# Substitutions in a nanobody against a bacterial SnoaL-like protein

The target, a bacterial SnoaL-like domain-containing protein: MMTHYSDNTLKVAHQGFEFFTQGLATGEWQKFLDMLTEDFTFWFPMGEFHGLNVGKERAKEFFTYVSESFHTGIQISSLDRVTSNETTVVFEFRDEGLFLGKPYKNRVAVSFDVRGDKICSYREYFGSDGKSN

The starting binder, a 119-residue nanobody: EVQLVESGGGLVQPGGSLRLSCAASGFSLRYQAMSWVRQAPGKGLEWVSYIEDLFGTINYADSVKGRFTISRDNSKNTLYLQMNSLRAEDTASYYCARISPDTGEPDVWGQGTLVTVSS

Structure prediction before any mutation:
Amino acid sequence: MMTHYSDNTLKVAHQGFEFFTQGLATGEWQKFLDMLTEDFTFWFPMGEFHGLNVGKERAKEFFTYVSESFHTGIQISSLDRVTSNETTVVFEFRDEGLFLGKPYKNRVAVSFDVRGDKICSYREYFGSDGKSN
Amino acid sequence: EVQLVESGGGLVQPGGSLRLSCAASGFSLRYQAMSWVRQAPGKGLEWVSYIEDLFGTINYADSVKGRFTISRDNSKNTLYLQMNSLRAEDTASYYCARISPDTGEPDVWGQGTLVTVSS
């Protein structure tokens, strides 16, 4: 079977990841938000945004909060792996920055679900090494 | 004008409980790291508790662990400190503080509320 959907999925997801990277670094999220569907959902593992979050306004709130907590931005220091199927792309990366003025480093996986030329779902996973509390 | 106003202090017997409130105005507590800090009469400042909501971090000084609980109600823009099993050594003025995202240090302080634990 020809998997033209997989080619589009990777293209859309990589464009989204590029804008996501820019948002993390700069706090300018509008390009990323413009790639999201109106029914966009995201899942985050802890804190105020723990669990399933619905809608672009909630997403804007979340990404703004991330940037405010990382005042000098978050740099992706390494993109370790990209894994995909017809609808989903998972980016495994390392990031670093200053969380509320203190050094932060982590290993993160972000999963994008793609529908058409937009991203309809976001799931974030990260571990703990006992240093980030 | 950015303000934090503490309330709920008072006189209480050892073993009793109090709930302190910290009402924020001029900014939203939502998305802010916050602390409680206390100062016993004639002593320096002692950090008590910390809360931030992005990763859900809550920390306590060893001297209050298991007895005090920090929380917030973002719809009321209010931070709380539930103090149980109070002891004479908990006698202090209690301050809430907003933690600067730039420095990790307090940048807004309340005026304090006095807690006296006495027989």

Residues are numbered sequentially along each chain, not by an antibody scheme. The site on the target combines helical residues (R58, E61, F62, Y65, V66, E68, S69), strand residues (F99, Y104, F126) and loop residues (F44, M46, G47, E48, F49, F70, H71, L100, G101). It is rich in aromatic side chains, with several acids among them.

The binder approaches with all three loops: R30, Y31 and A33 in CDR1, E52 through F55 in CDR2, and P101 and D102 in CDR3. Every structure and change in binding described here is computed, and none has been checked by measurement.

## 1. E52→L

The E52→L mutant is predicted to engage the target less strongly than the starting design. In CDR2, the binder's E52 lies against the target's F99 and L100. Leucine might seem a natural partner for these nonpolar residues, yet the mutant yields no reliable bound structure. Glutamate's unbranched shape or polar tip may matter here.

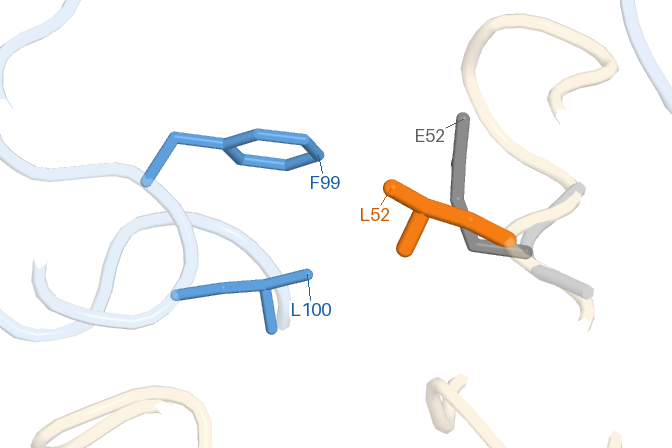
E52→L beside the target's F99 and L100, with the old side chain in gray, the new one in orange and target residues in blue. These views use one predicted model apiece and draw its polar contacts as dashes; the discussion ignores those that don't recur across predictions.

## 2. D53→R

With D53→R, predicted binding comes out weaker than for the starting design. The binder's D53 makes a main-chain hydrogen bond with the target's E48 and touches Y65, but also puts its negative charge near E48. Arginine reverses that charge, yet the complex can no longer be modelled with confidence. Its much longer side chain may not fit.

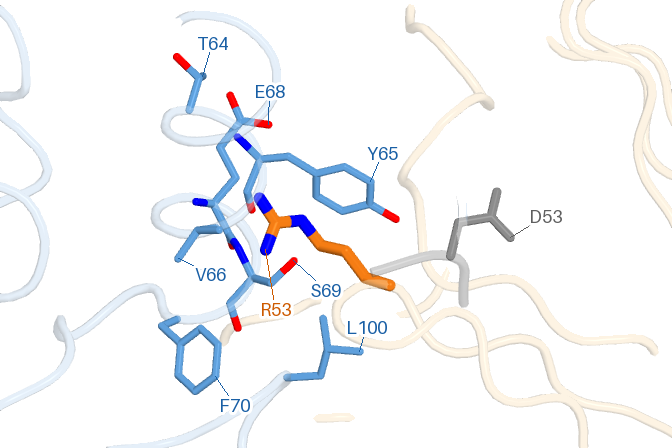
D53→R overlaid on the earlier pose, near the target's Y65, V66, E68 and S69.

## 3. G104→W

The G104→W mutant is expected to be a worse binder than the starting design. This CDR3 glycine only grazes the target's L100 and G101, and with tryptophan no dependable binding mode emerges. The loop may need glycine's small size or backbone freedom.

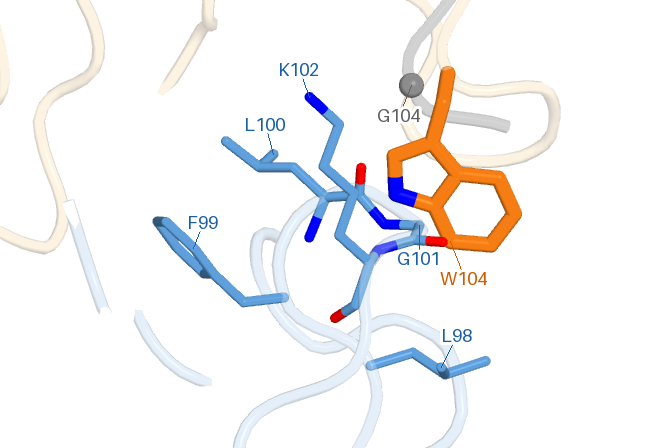
G104→W overlaid on the earlier pose, near the target's F99, L100, G101 and K102.

## 4. D53→N

If D53→N is tested, it should come out ahead of the starting design. Asparagine keeps the main-chain hydrogen bond with the target's E48 and removes the like-charge pairing, though it gives up the contacts with Y65. Removing the charge without adding bulk probably explains why it fares better than arginine.

Nearby, the binder's L54 shifts from the target's F99 to F70, its P101 switches backbone partner from G101 to L100, and its R30 loses a salt bridge to E61. This mutant becomes the best design so far, and N53 is carried forward.

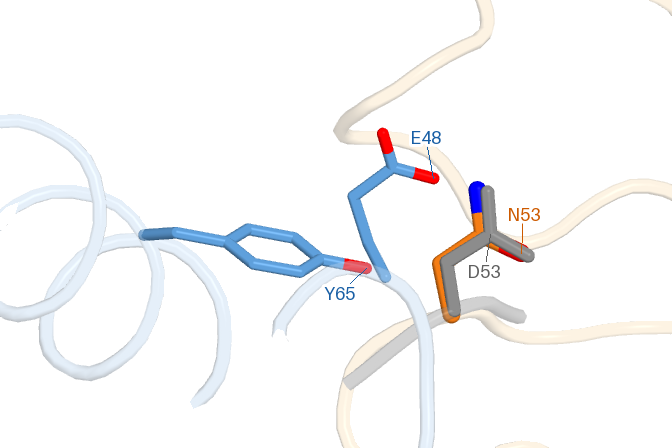
D53→N with the target's E48 and Y65.

## 5. Y50→N

The predicted effect of Y50→N is unfavorable for binding. The binder's Y50, in CDR2, only brushes the target's L100, and asparagine makes no lasting contact. A new backbone hydrogen bond from the binder's G104 to that leucine does not compensate. The tyrosine ring may help support the binding loops.

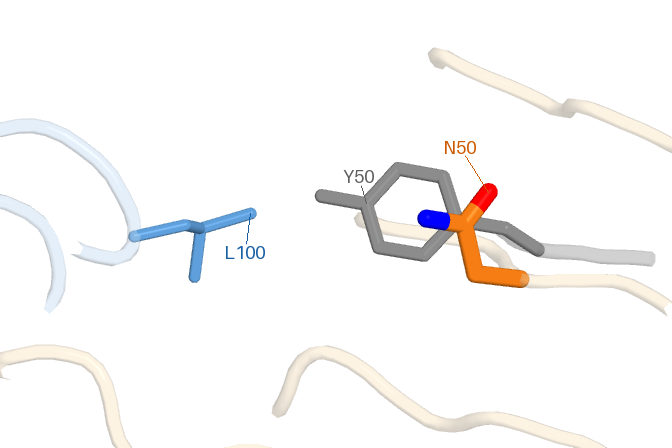
Y50→N beside the target's L100.

## 6. T103→L

The T103→L mutant is modelled as engaging the target far less strongly than the best design so far. In CDR3, T103 has only marginal contact with the target's L100 and G101, yet with leucine the binder cannot be placed reliably. So little contact does not explain so large a loss, which may instead involve loop shape.

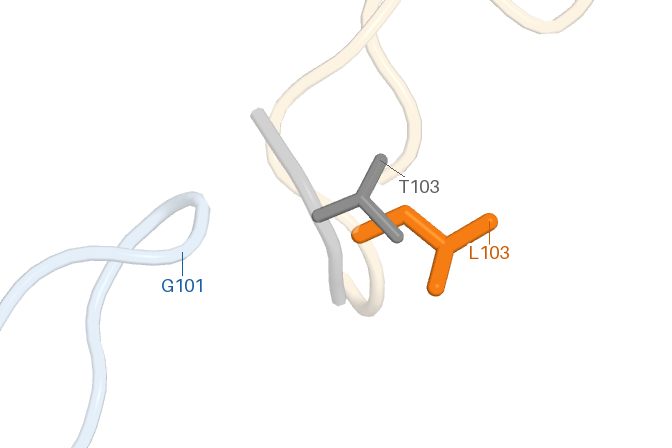
T103→L overlaid on the earlier pose, beside the target's G101.

## 7. Y31→I

With Y31→I, computed binding is about equal to that of the best design so far. The CDR1 tyrosine rests on the target's F49 and Y65, whereas isoleucine reaches only Y65. The binder's R30 regains its salt bridge to E61 and its L54 returns from F70 to F99, while its A33 and P101 lose contacts with the target's L100. These changes appear to cancel, and Y31 stays.

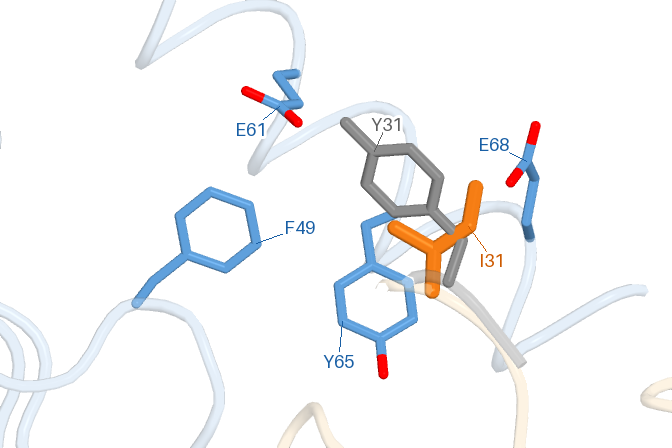
Y31→I among the target's F49, E61, Y65 and E68.

## 8. R30→H

The R30→H mutant is predicted to be a much worse binder than the best design so far. In CDR1, R30 lies along the target's E48 and forms a salt bridge with it. Histidine is shorter, stiffer and mostly uncharged, and gives no trustworthy complex. This mutant alone cannot separate the effect of shape from that of charge.

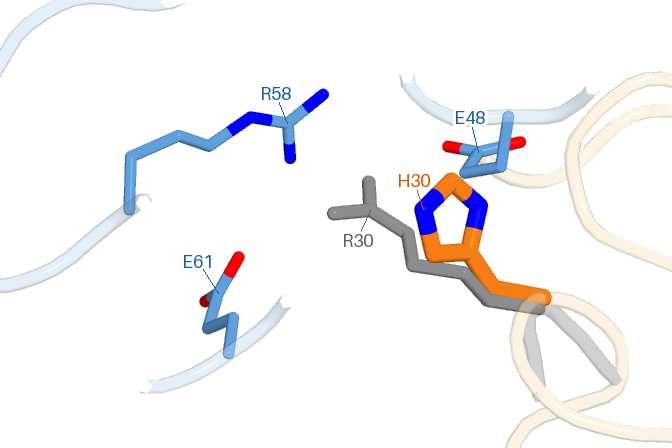
R30→H overlaid on the earlier pose, near the target's E48, R58 and E61.

## 9. L54→Q

In a test, L54→Q would be expected to fall far behind the best design so far. The binder's L54 nestles among the target's F44, Y65, V66 and F70, with a backbone hydrogen bond to Y65. With glutamine, no convincing bound arrangement is found. Burying a polar amide in such nonpolar surroundings is probably costly.

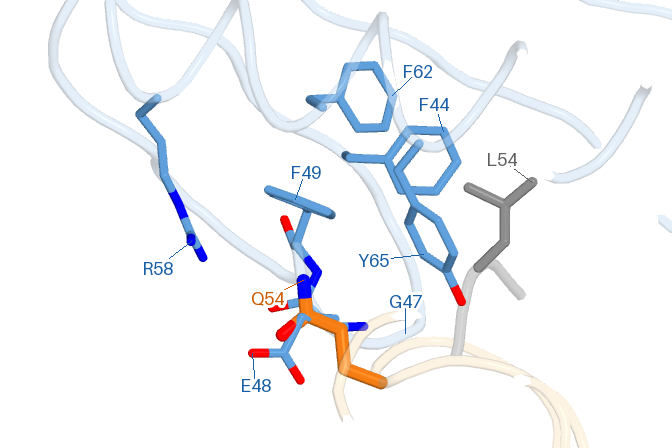
L54→Q overlaid on the earlier pose, near the target's F44, F49, F62 and Y65.

## 10. Q32→K

Q32→K has a favorable computed effect on binding. Glutamine and lysine at this CDR1 position both just skim the target's Y65. The binder's L54 moves from F70 back to F99, and its P101 loses the backbone hydrogen bond with the target's L100. These contacts do not clearly explain the gain, though a positive charge may suit the site's acidic residues. The best design so far now carries Q32→K + D53→N.

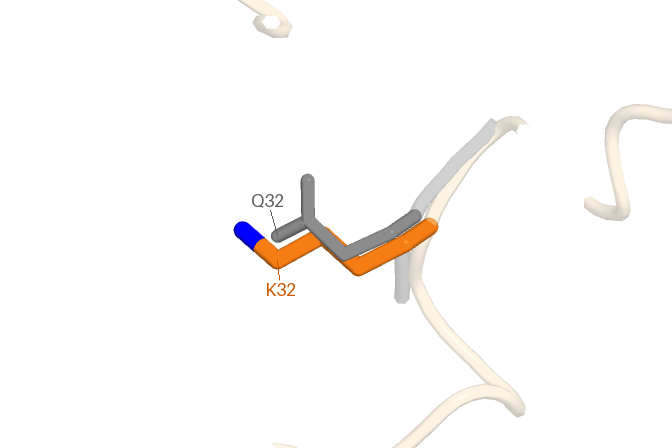
Q32→K, with no target residue close enough to be drawn.

## 11. G56→Y

The G56→Y mutant is predicted to hold the target less tightly than the best design so far. The CDR2 glycine hardly meets the target's G47, while tyrosine lies against it. More contact therefore need not help. Glycine may permit a turn that positions the binder's neighboring L54 and F55.

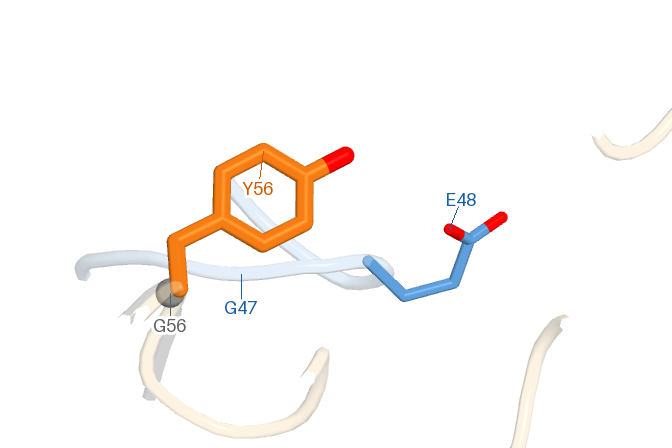
G56→Y beside the target's G47 and E48.

## 12. G104→E

With G104→E, modelled binding comes out much weaker than for the best design so far. The binder's glycine makes only glancing contact with the target's L100, and glutamate leaves the bound position uncertain. Since both an aromatic and an acidic replacement do poorly, this spot in CDR3 may have little tolerance for a side chain.

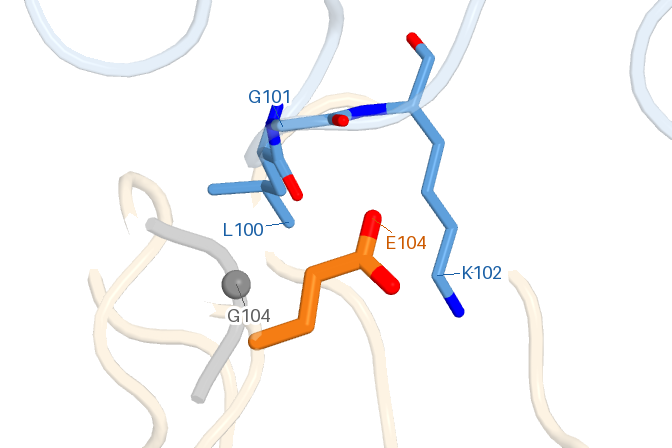
G104→E overlaid on the earlier pose, near the target's L100, G101 and K102.

## 13. R30→M

The R30→M mutant is expected to be about as good a binder as the best design so far. Methionine still lies along the target's E48. It forfeits the salt bridge but also removes a positive charge near the target's R58, and the binder's K32 gains a salt bridge to E68. Taken with the histidine result, this suggests that a long, flexible side chain matters more here than charge. R30 is retained.

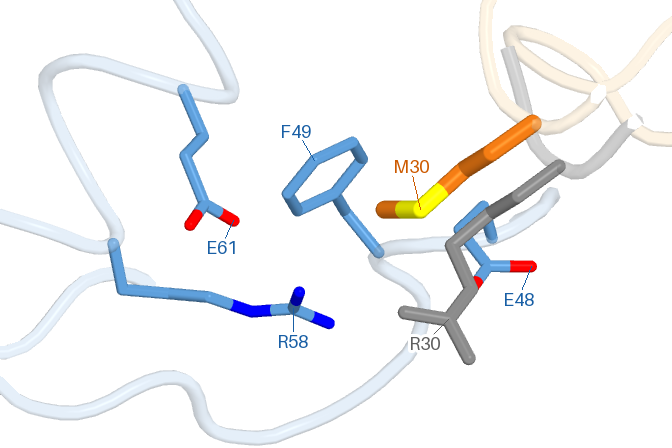
R30→M among the target's E48, F49, R58 and E61.

## 14. F55→V

If F55→V is tested, it should land well behind the best design so far. The binder's F55 sits in a hydrophobic cluster formed by the target's F44, M46, F70, F99 and F126. The valine mutant has no well-defined complex. Valine is nonpolar too, but probably too short to fill the space the ring occupies.

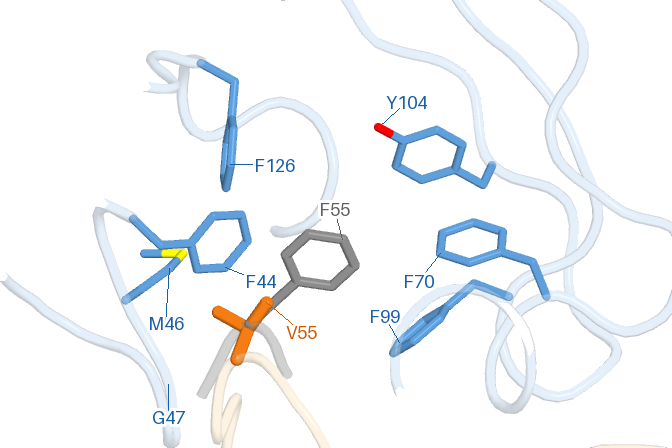
F55→V overlaid on the earlier pose, among the target's F44, M46, F70, F99 and F126.

## 15. S100→L

The predicted effect of S100→L is roughly neutral for binding. The binder's S100, in CDR3, only grazes the target's L100, and the new leucine finds no stable partner. The binder's D102 also loses its hydrogen bond to the target's H71, hinting that this bond contributes little. Serine is kept.

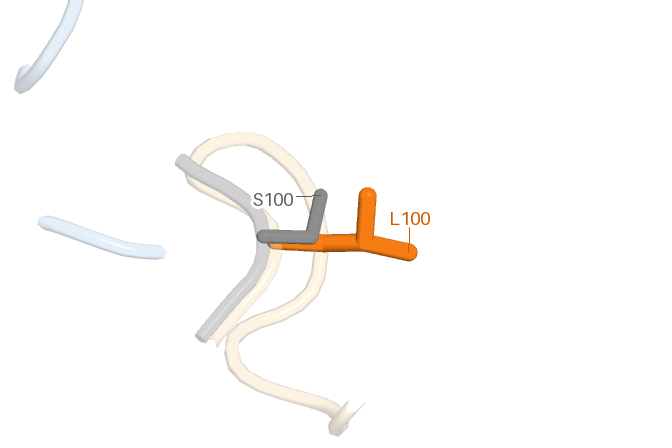
S100→L, with no target residue near enough to be shown.

## 16. D102→T

The D102→T mutant is predicted to engage the target more strongly than the best design so far. In CDR3, D102 both rests against the target's H71 and hydrogen-bonds to it, while threonine keeps only the packing. The contacts alone do not explain the gain, but a neutral side chain may be easier to bury, and may be less repelled by the site's acids. T102 joins K32 and N53 in the best design so far.

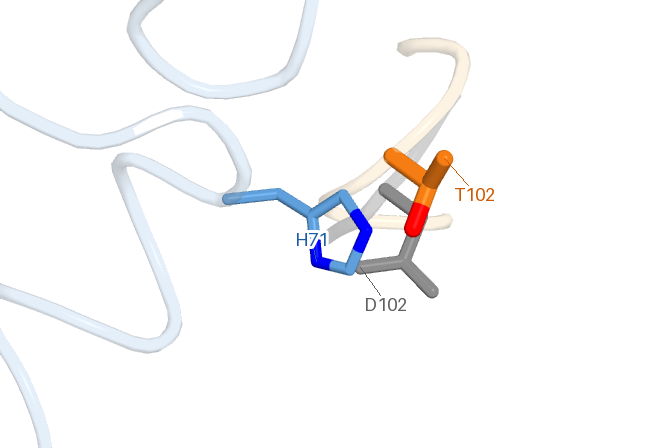
D102→T beside the target's H71.

## 17. E52→Y

With E52→Y, computed binding is far weaker than for the best design so far. The binder's E52 still lies against the target's F99 and L100, and tyrosine, like leucine, produces no credible complex. Both replacements are bulkier near the backbone and lack the charge, so either fit or polarity could be responsible.

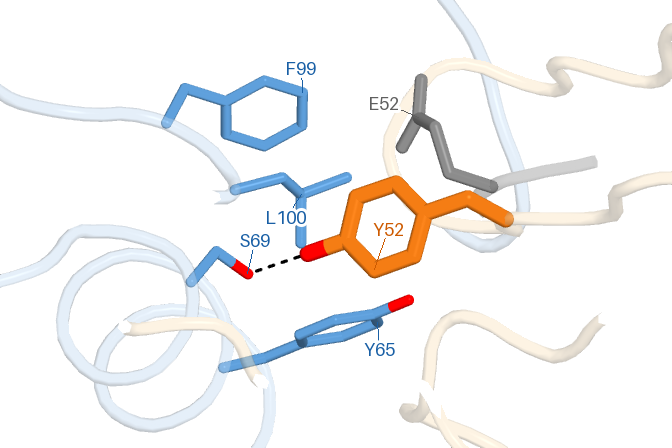
E52→Y overlaid on the earlier pose, near the target's Y65, S69, F99 and L100.

## What this target wants from a binder

The best design overall carries Q32→K + D53→N + D102→T: EVQLVESGGGLVQPGGSLRLSCAASGFSLRYKAMSWVRQAPGKGLEWVSYIENLFGTINYADSVKGRFTISRDNSKNTLYLQMNSLRAEDTASYYCARISPTTGEPDVWGQGTLVTVSS

It is predicted to bind far better than the starting design, although its modelled interface is only moderately confident.

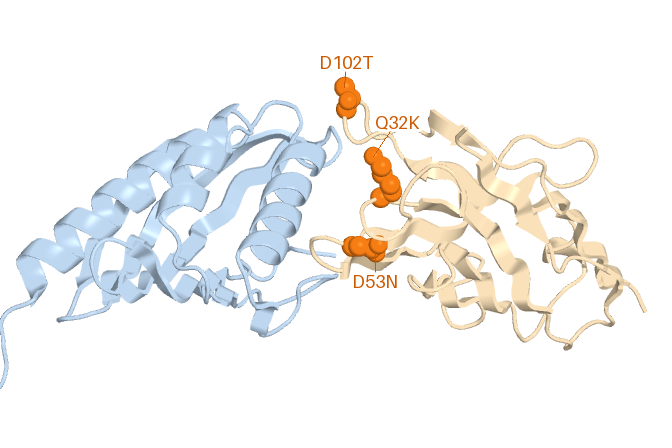
The final complex, with the target in pale blue, the binder in pale orange and the side chains that differ from the start as orange spheres.

The predictions favor a hydrophobic core supplied by CDR2. The binder's L54 meets the target's F44, Y65, V66 and F99, and its F55 sits among F44, M46, F70, F99 and F126. Position 54 appears to need a nonpolar side chain, and position 55 a large one. Beside them, the models prefer glutamate at 52 and a compact, neutral asparagine at 53, whose backbone bonds to the target's E48 and, in the final model, Y65.

Around that core, the predictions favor less negative charge on the binder: lysine at 32 and threonine at 102, the latter against the target's H71. The target's E48 also pairs with the binder's R30 and with framework residues R72 and N74, though those framework positions are untested. Position 30 accepts a long, flexible arginine or methionine, and position 31 accepts tyrosine or isoleucine against the target's Y65.

The models disfavor histidine at binder position 30, leucine or tyrosine at 52, arginine at 53, a polar amide at 54 and a short side chain at 55. They also favor keeping the binder's Y50, G56, T103 and G104, which make little contact with the target but may hold the loops in shape.